# Mutating an antibody against a helix-turn-helix domain

The target is a helix-turn-helix type 11 domain-containing protein from Eubacteriales, possibly a single domain of it. Its site combines loops, helices and short strands and is rich in arginine. The binder is an antibody Fv with a heavy and a light chain.

Target: MLEQIRDILLSHNGKRNPITSAEIARKIGIIEDDTHVQTRALILECAQKYKLPLAASNRGYYLISNQQEYDEYMNNLDSRSAGIEERKKIITINFKGGK

Starting binder: VH: EVKLEESGGGLVQPGGSMKLSCATSGFTWNDLNVDWVRQSPEKGLEWVAEIEAPLLGGATYYAESVKGRFTISRDDSKRRVYLQMNTLRAEDTGIYYCTGHPWDSDYLAYWGQGTLVTVSA VL: DVVMTQTPLSLPVSLGNQASISCRSSQSLLYSDGNSYLHWYLQKPGQSPKLLIYKASNRFSGVPDRFSGSGSGTDFTLKISRVEAEDLGVYFCSQSYEKPITFGSGTKLEIK

Predicted starting complex, target first:
């Protein structure tokens, strides 16, 4: 199953060639609701196992194919991470500051 | 079953403010994009705003006609999306639909029933 | 913004006959993944819009197979092979190729 997912992802190089979790689920024969939580978990496991440079966008998954795509996706992840860290700082200050 | 339910519409004077709410259920919250789409006889269906799924980082987008006046937001604990509408104009009158779709799609898969907003003196 | 033009604006048909609705975009909706980001919605009287067809030709869950979509790029067609009374309403095409998402003006399907 992970090997099928790997082979599918290897045909989707570049941000302009994405594939949705729904389409991957259909190709590998997983029946689940419209959230595709099981399929997404397998996709992540596949990318870790086979060391694929997997990115996610609002049009689906793709493999990062050049430096520009790498920089763009890393900037997106950095922005999301900074927001999470800021929230953690605020919660920590407020909890400790509240006695 | 995915459900979207709008509330908060009504009559408001030009220049006034109103906040719409969209209660969501039956879809994994972290994976749901939510859009507001409005409908009027004069302009038909008009996309208003989107908040991306938390999975994608929750970015927000606005139609040019509402930028600076409207703010889309979410409350993760209540599984609700909001549309804060300020400096309302007559042309903002219409039925406002909350719509949802999976994080990796951009077709509007799920629609609420709509809530009427009337901006009139 | 991408302009969506629907024809006809009103379409009277007899029950059991085929109906065909055209949608044209002001620019290509064909993306590099091979998909055209054109969708069809139906708004029945007194109801909110509902998704029928996504990415030009894919039927959404629960949509009867008498509905079919075709086309690519700028010219798209929705066909209803055998119109039933429950098919009455206004049909909208929409593009999601780029923001802002835009809609056609609608085609009202009426029974003769």

Numbering runs sequentially along each chain. Residues marked heavy or light, and all mutated positions, are the binder's; other residues are the target's. Every structure and effect here is computed, and none has been confirmed by experiment. Each trial is compared with the parent, the best design so far.

## Trial 1: heavy L to F at position 56; light S to G at position 32, D to N at position 33, Y to K at position 37

What follows from changing CDR-H2 and CDR-L1 together?

Prediction: Predicted affinity falls sharply. In the parent, heavy L56 rests against S57 and N58, light S32 hydrogen-bonds to the R16 backbone, light D33 grazes that loop, and light Y37 lies against R59. The variant has no reliable placement. Lysine may be repelled by R59, but no mutation is isolated.

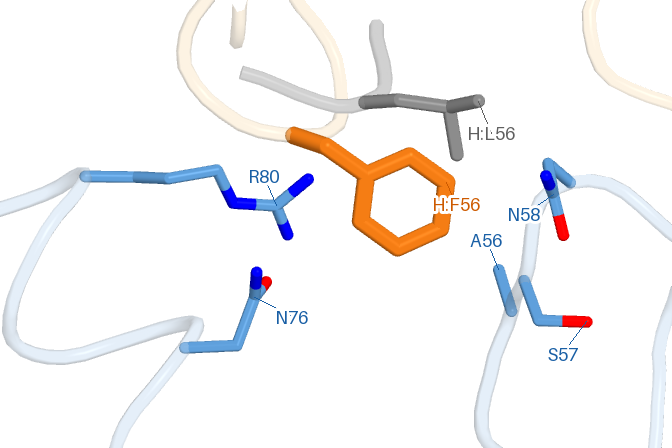
Heavy L to F at position 56, overlaid on the parent's pose near S57 and N58, with the old side chain gray, the new one orange and target residues blue. These views use one predicted model apiece and draw its polar contacts as dashes; the text follows the consensus of the predictions, so the two can differ.

## Trial 2: heavy D to E at position 104

Does one extra methylene in CDR-H3 matter?

Prediction: The predicted effect is strongly negative. Heavy D104 sits against T20 and hydrogen-bonds to both the backbone and side chain of S21. Glutamate keeps the charge, yet the model cannot settle on a pose. The longer reach probably fits poorly in the loop as it stands.

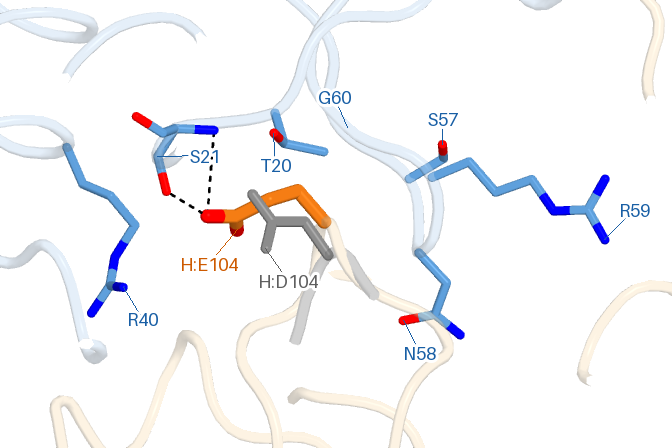
Heavy D to E at position 104, beside T20 and S21.

## Trial 3: heavy G to W at position 57

What happens when the smallest residue becomes the largest in CDR-H2?

Prediction: The mutation is computed to be unfavorable. Heavy G57 only brushes R80, and with tryptophan the binding mode becomes uncertain. The indole may be too bulky here.

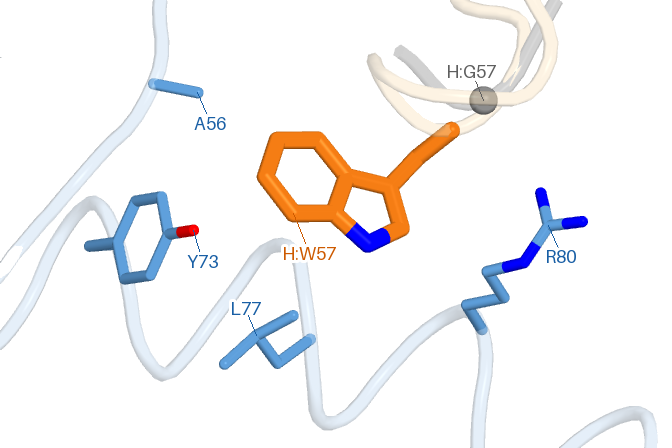
Heavy G to W at position 57, near Y73, L77 and R80.

## Trial 4: light K to H at position 55

How much does this CDR-L2 charge matter?

Prediction: Predicted affinity holds about level, and the parent stays. Light K55 scarcely reaches T20, and histidine makes no lasting contact, so there seems little to lose.

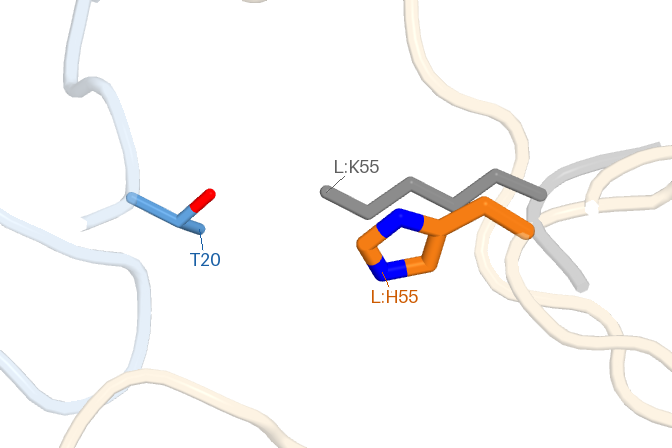
Light K to H at position 55, near T20.

## Trial 5: heavy D to S at position 104; light D to M at position 33

What if two acids become neutral?

Prediction: Predicted affinity falls steeply. Heavy D104 bonds to S21, whereas light D33 merely skims R16, N17 and P18. No dependable pose remains. Losing the heavy-chain carboxylate is the likelier cause, though the pair is not separated.

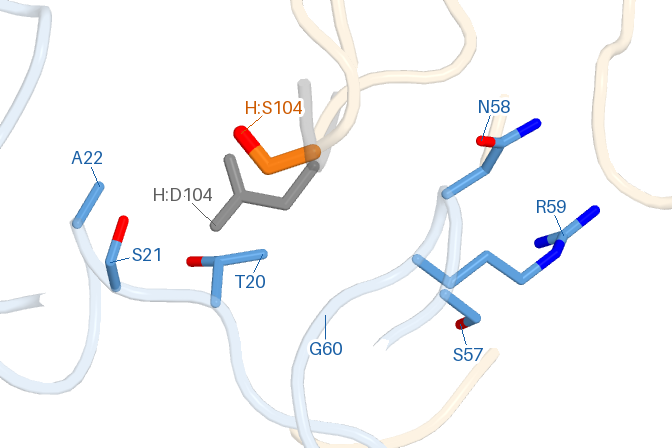
Heavy D to S at position 104, beside T20, S21 and A22.

## Trial 6: heavy T to S at position 28, D to S at position 104, S to D at position 105, D to R at position 106

How does the design respond to rearranged CDR-H3 charges and a trimmed CDR-H1?

Prediction: The set is computed to be highly unfavorable. Heavy T28 and S105 have only glancing contacts, but heavy D104 holds S21 and heavy D106 forms a salt bridge with R59. The variant cannot be placed with confidence. Plausibly the shifted acid cannot serve S21, and the new arginine repels R59.

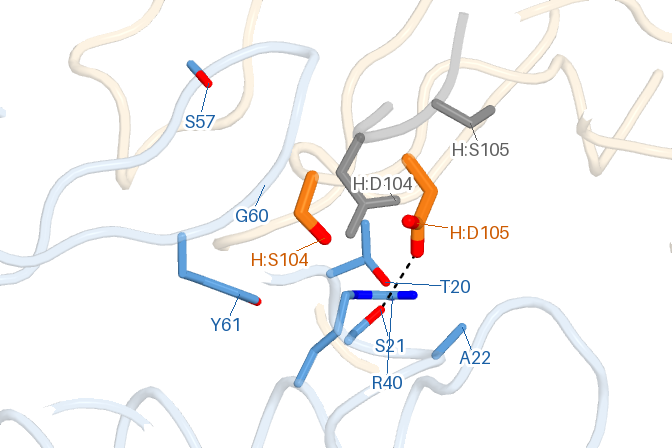
Heavy D to S at position 104 and S to D at position 105, near T20, S21 and S57.

## Trial 7: heavy D to W at position 104; light S to Y at position 96

What do aromatic rings do in CDR-H3 and CDR-L3?

Prediction: The predicted effect is large and negative. The parent bonds to S21 through heavy D104 and to R59 through the light S96 backbone. The variant finds no convincing pose. Tryptophan lacks the acid's hydrogen-bond acceptors, and either ring could crowd the interface.

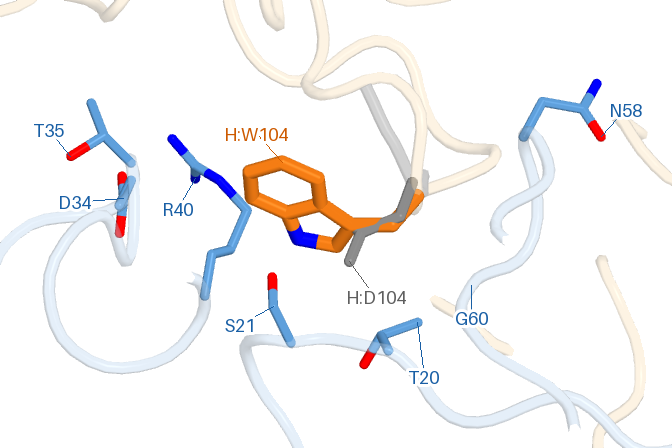
Heavy D to W at position 104, overlaid on the parent's pose near T20 and S21.

## Trial 8: heavy L to F at position 55, S to T at position 105

How do two modest enlargements in CDR-H2 and CDR-H3 fare?

Prediction: The pair is computed to be roughly neutral, so the parent stays. Heavy F55 keeps the backbone hydrogen bond to R80 and adds packing against A56. Heavy T105 grazes N58 as serine does, while heavy Y110 loses its hydrogen bond to D34. Gain and loss may cancel.

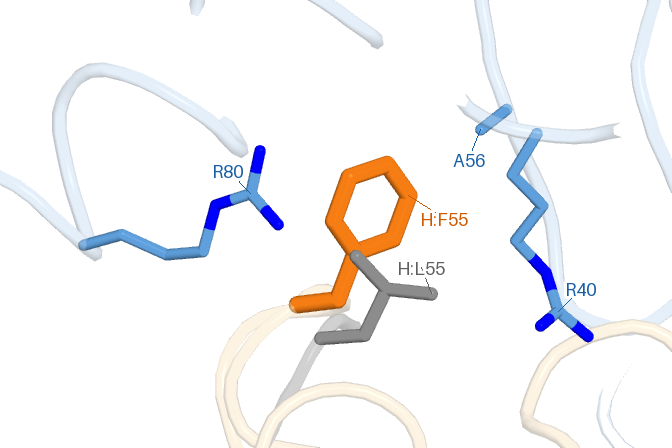
Heavy L to F at position 55, among R40, A56 and R80.

## Trial 9: heavy L to F at position 55

What does this mutation do alone?

Prediction: Predicted affinity rises, and this variant becomes the parent. The ring again covers A56 with the R80 bond intact, and this time heavy Y110 keeps its bond to D34. A broader nonpolar face seems to suit the small, exposed alanine. By comparison, threonine at heavy 105 appears to offset that gain in trial 8.

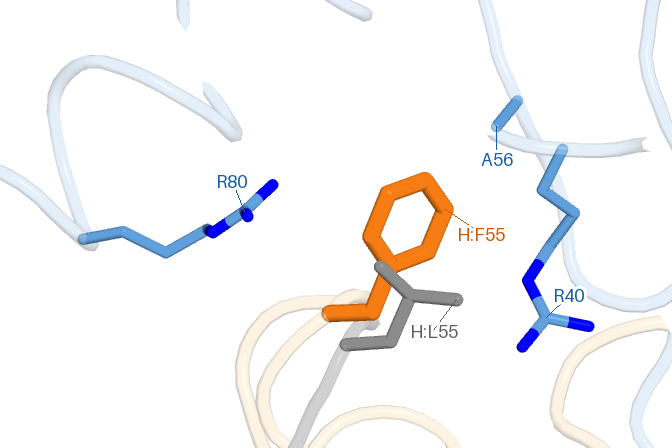
Heavy L to F at position 55, with R40, A56 and R80.

## Trial 10: heavy D to Y at position 31, L to R at position 56, S to T at position 105; light Y to L at position 54

What comes of altering all three heavy loops and the light framework?

Prediction: Predicted affinity falls a long way. Heavy D31 pairs with R40 and heavy L56 leans on S57 and N58, while heavy S105 and light Y54 are marginal. The pose becomes unreliable. Removing a salt bridge and adding positive charge near target arginines could both contribute.

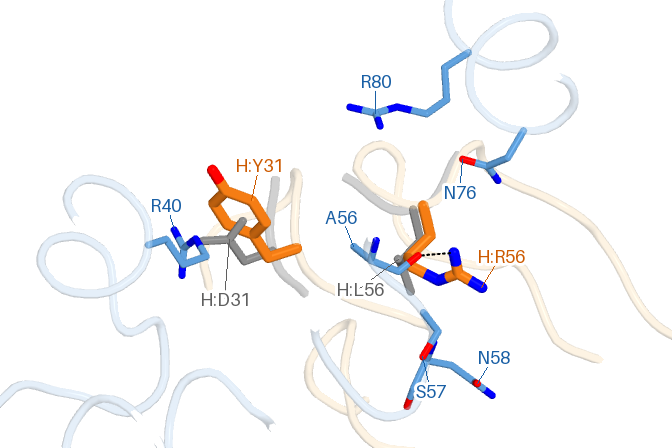
Heavy L to R at position 56 and D to Y at position 31, near R40, S57, N58 and R80.

## Trial 11: heavy F to L at position 55, G to S at position 57; light S to T at position 32, Y to L at position 37

How do these uncharged swaps in CDR-H2 and CDR-L1 play out?

Prediction: They are computed to be very unfavorable, and no trustworthy pose emerges. They remove the rings lying on A56 and R59 and alter the residues beside R80 and R16. Leucine at heavy 55 supports a pose in the starting design, so that reversal is unlikely to explain everything.

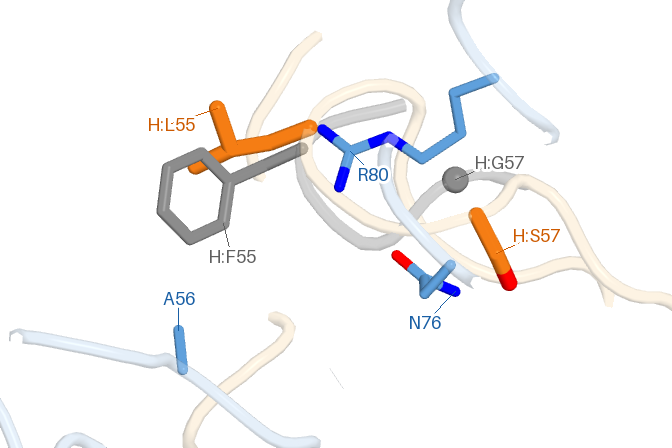
Heavy F to L at position 55 and G to S at position 57, overlaid on the parent's pose near A56, N76 and R80.

## Trial 12: heavy F to D at position 27, G to P at position 57; light S to D at position 32, Y to S at position 97

What do two acids, a proline and a serine bring?

Prediction: The predicted effect is negative. Heavy P57 gains packing against Y73, N76 and L77, and new hydrogen bonds reach N58. Light D32 and S97 bond through their backbones to R16 and R59. However, heavy D27 leaves T35, light Y31 leaves P18, and heavy F55 loses A56 and cedes its R80 bond to heavy L56. The lost aromatic packing may outweigh the additions.

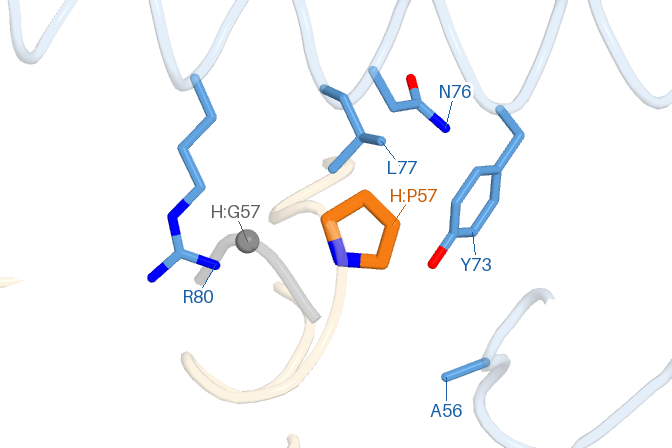
Heavy G to P at position 57, near Y73, N76 and L77.

## Trial 13: heavy D to E at position 104, D to P at position 106, A to S at position 109; light S to N at position 36

What happens when CDR-H3 changes in three places and CDR-L1 in one?

Prediction: Predicted affinity rises, and all four mutations pass into the new parent. Heavy E104 keeps the T20 and S21 contacts and adds a hydrogen bond to the A22 backbone. Backbone amides at the start of a helix generally suit a carboxylate.

Heavy P106 gives up the R59 salt bridge, and heavy S109 and light N36 make no steady contact. Elsewhere, the heavy L56 backbone bonds to N76, heavy D76 pairs with R87, and heavy F27 leaves T35. Since glutamate alone is strongly unfavorable in trial 2, context matters. Proline may reshape the loop to fit it, though that is not tested separately.

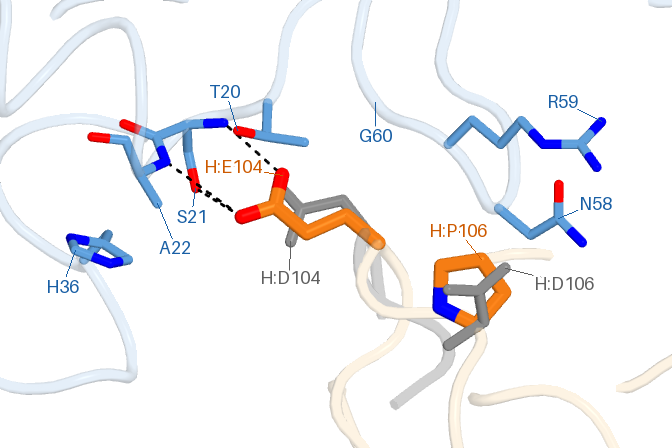
Heavy D to E at position 104 and D to P at position 106, near S21, A22, N58 and R59.

## Trial 14: heavy A to S at position 53; light N to H at position 35

What effect do these polar substitutions in CDR-H2 and CDR-L1 have?

Prediction: The pair is computed to be favorable and is carried forward. Neither original residue touches the target steadily, nor does heavy S53. Light H35, however, hydrogen-bonds to E23, while the salt bridge from heavy D76 to R87 disappears. Histidine's longer reach toward the acid is a plausible cause, but the serine may also help.

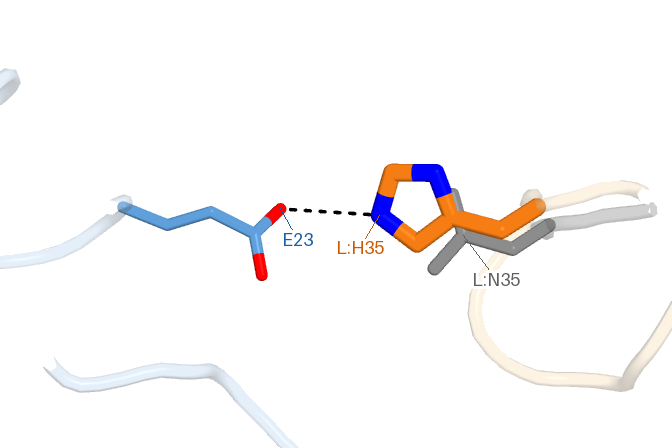
Light N to H at position 35, beside E23.

## Trial 15: heavy F to V at position 55, E to Y at position 104; light Y to S at position 31, S to A at position 96

What if three side chains shrink and one grows?

Prediction: Predicted affinity falls heavily, and the model offers no credible pose. The mutations remove the ring on A56, the carboxylate at S21 and A22, and the ring spanning R16, P18 and R59. They also alter light S96, whose backbone bonds to R59. Their shares cannot be told apart.

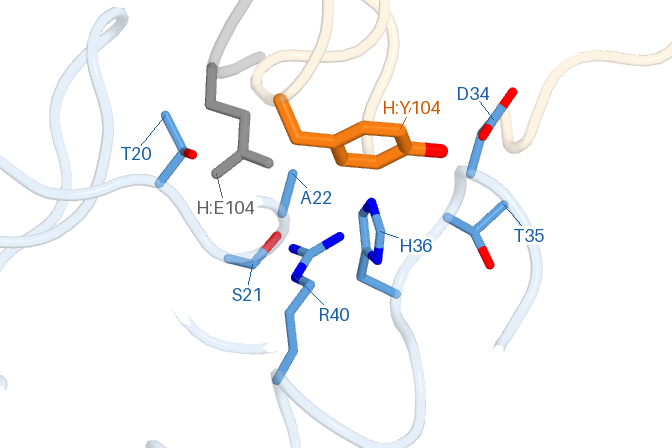
Heavy E to Y at position 104, overlaid on the parent's pose near T20, S21 and A22.

## Trial 16: heavy L to M at position 56; light Y to I at position 97

How do two hydrophobic replacements compare with the parent?

Prediction: The predicted effect is negative. Heavy M56 retains A56 and S57 but loses leucine's N58 packing and backbone bond to N76. Light I97 keeps the backbone bond to R59. Heavy E104 lets go of A22, although heavy F27 and Y110 regain T35 and D34. Flexible methionine may seat the loop less well than branched leucine.

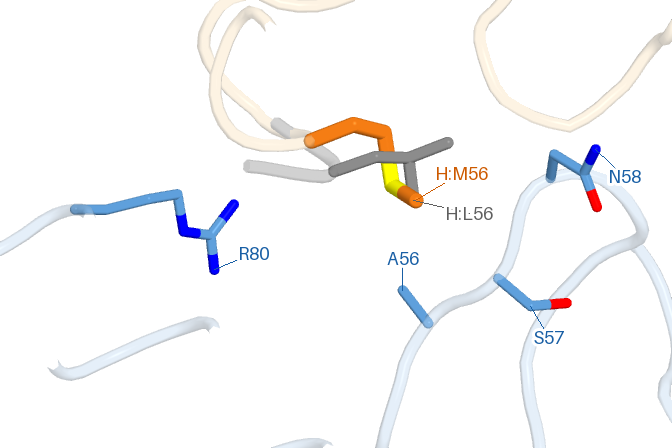
Heavy L to M at position 56, near A56, S57 and N58.

## Trial 17: light Y to Q at position 31

What does an amide do in place of this CDR-L1 ring?

Prediction: This single mutation is computed to be strongly unfavorable. Tyrosine lies across R16, P18 and R59, whereas glutamine reaches only R59, albeit with a hydrogen bond. Light S32 also stops packing against R16, and heavy E104 loses A22. A flat ring apparently suits this arginine and proline surface far better than one extra polar bond.

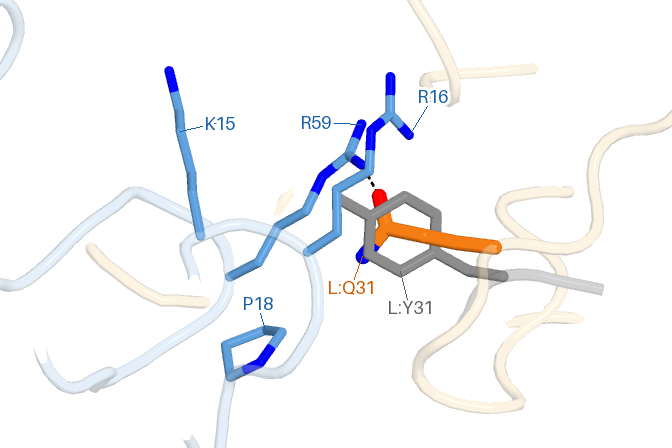
Light Y to Q at position 31, among R16, P18 and R59.

## Trial 18: light Y to K at position 97

What does lysine do in place of this CDR-L3 ring?

Prediction: Predicted affinity barely moves, and the parent is kept. The bond to R59 comes from the backbone and survives, although light Y31 slips off P18. The side chain at light 97 seems to contribute little.

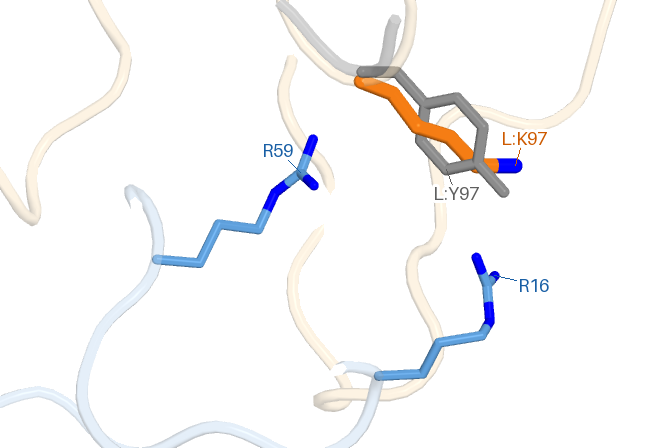
Light Y to K at position 97, near R16 and R59.

## The resulting design

The best design comes from trial 14. It carries heavy S53, F55, E104, P106 and S109 with light H35 and N36. Its predicted affinity is far above that of the start, though the modelled interface is only moderately confident.

Final binder: VH: EVKLEESGGGLVQPGGSMKLSCATSGFTWNDLNVDWVRQSPEKGLEWVAEIESPFLGGATYYAESVKGRFTISRDDSKRRVYLQMNTLRAEDTGIYYCTGHPWESPYLSYWGQGTLVTVSA VL: DVVMTQTPLSLPVSLGNQASISCRSSQSLLYSDGHNYLHWYLQKPGQSPKLLIYKASNRFSGVPDRFSGSGSGTDFTLKISRVEAEDLGVYFCSQSYEKPITFGSGTKLEIK

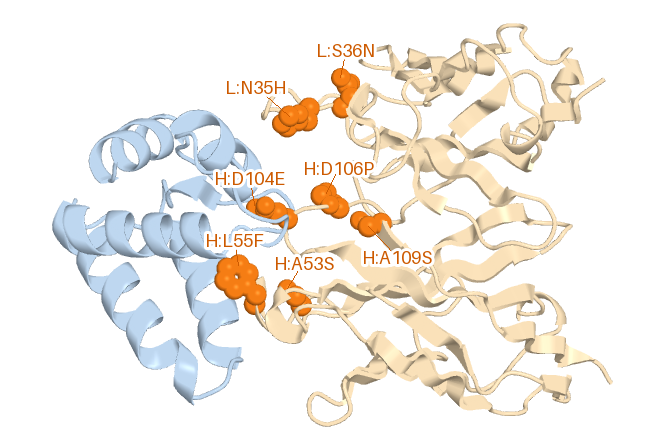
The whole final complex, with the target pale blue, the binder pale orange and side chains that differ from the start as orange spheres.

## What this target wants

The predictions favor aromatic rings at light 31, across R16, P18 and R59, and at heavy 55, over A56. They favor a carboxylate at heavy 104 facing S21, with glutamate also reaching A22 when accompanied by the trial 13 mutations, including heavy P106. Histidine at light 35 offers E23 a hydrogen bond, though its benefit is not isolated.

Other contacts look worth keeping, without having been tested singly. Heavy W103 packs against R40, A56, S57, G60 and Y61, heavy D31 pairs with R40, and heavy L56 covers A56 through N58. Light S32 holds R16, and light Y37 lies on R59. The backbones of light 96 and 97 also bond to R59, and light 97 and light 55 each tolerate a different side chain.

The predictions disfavor glutamine at light 31, tryptophan at heavy 57, and lengthening heavy 104 on its own. Every combination that removes the acid at heavy 104 also fares much worse.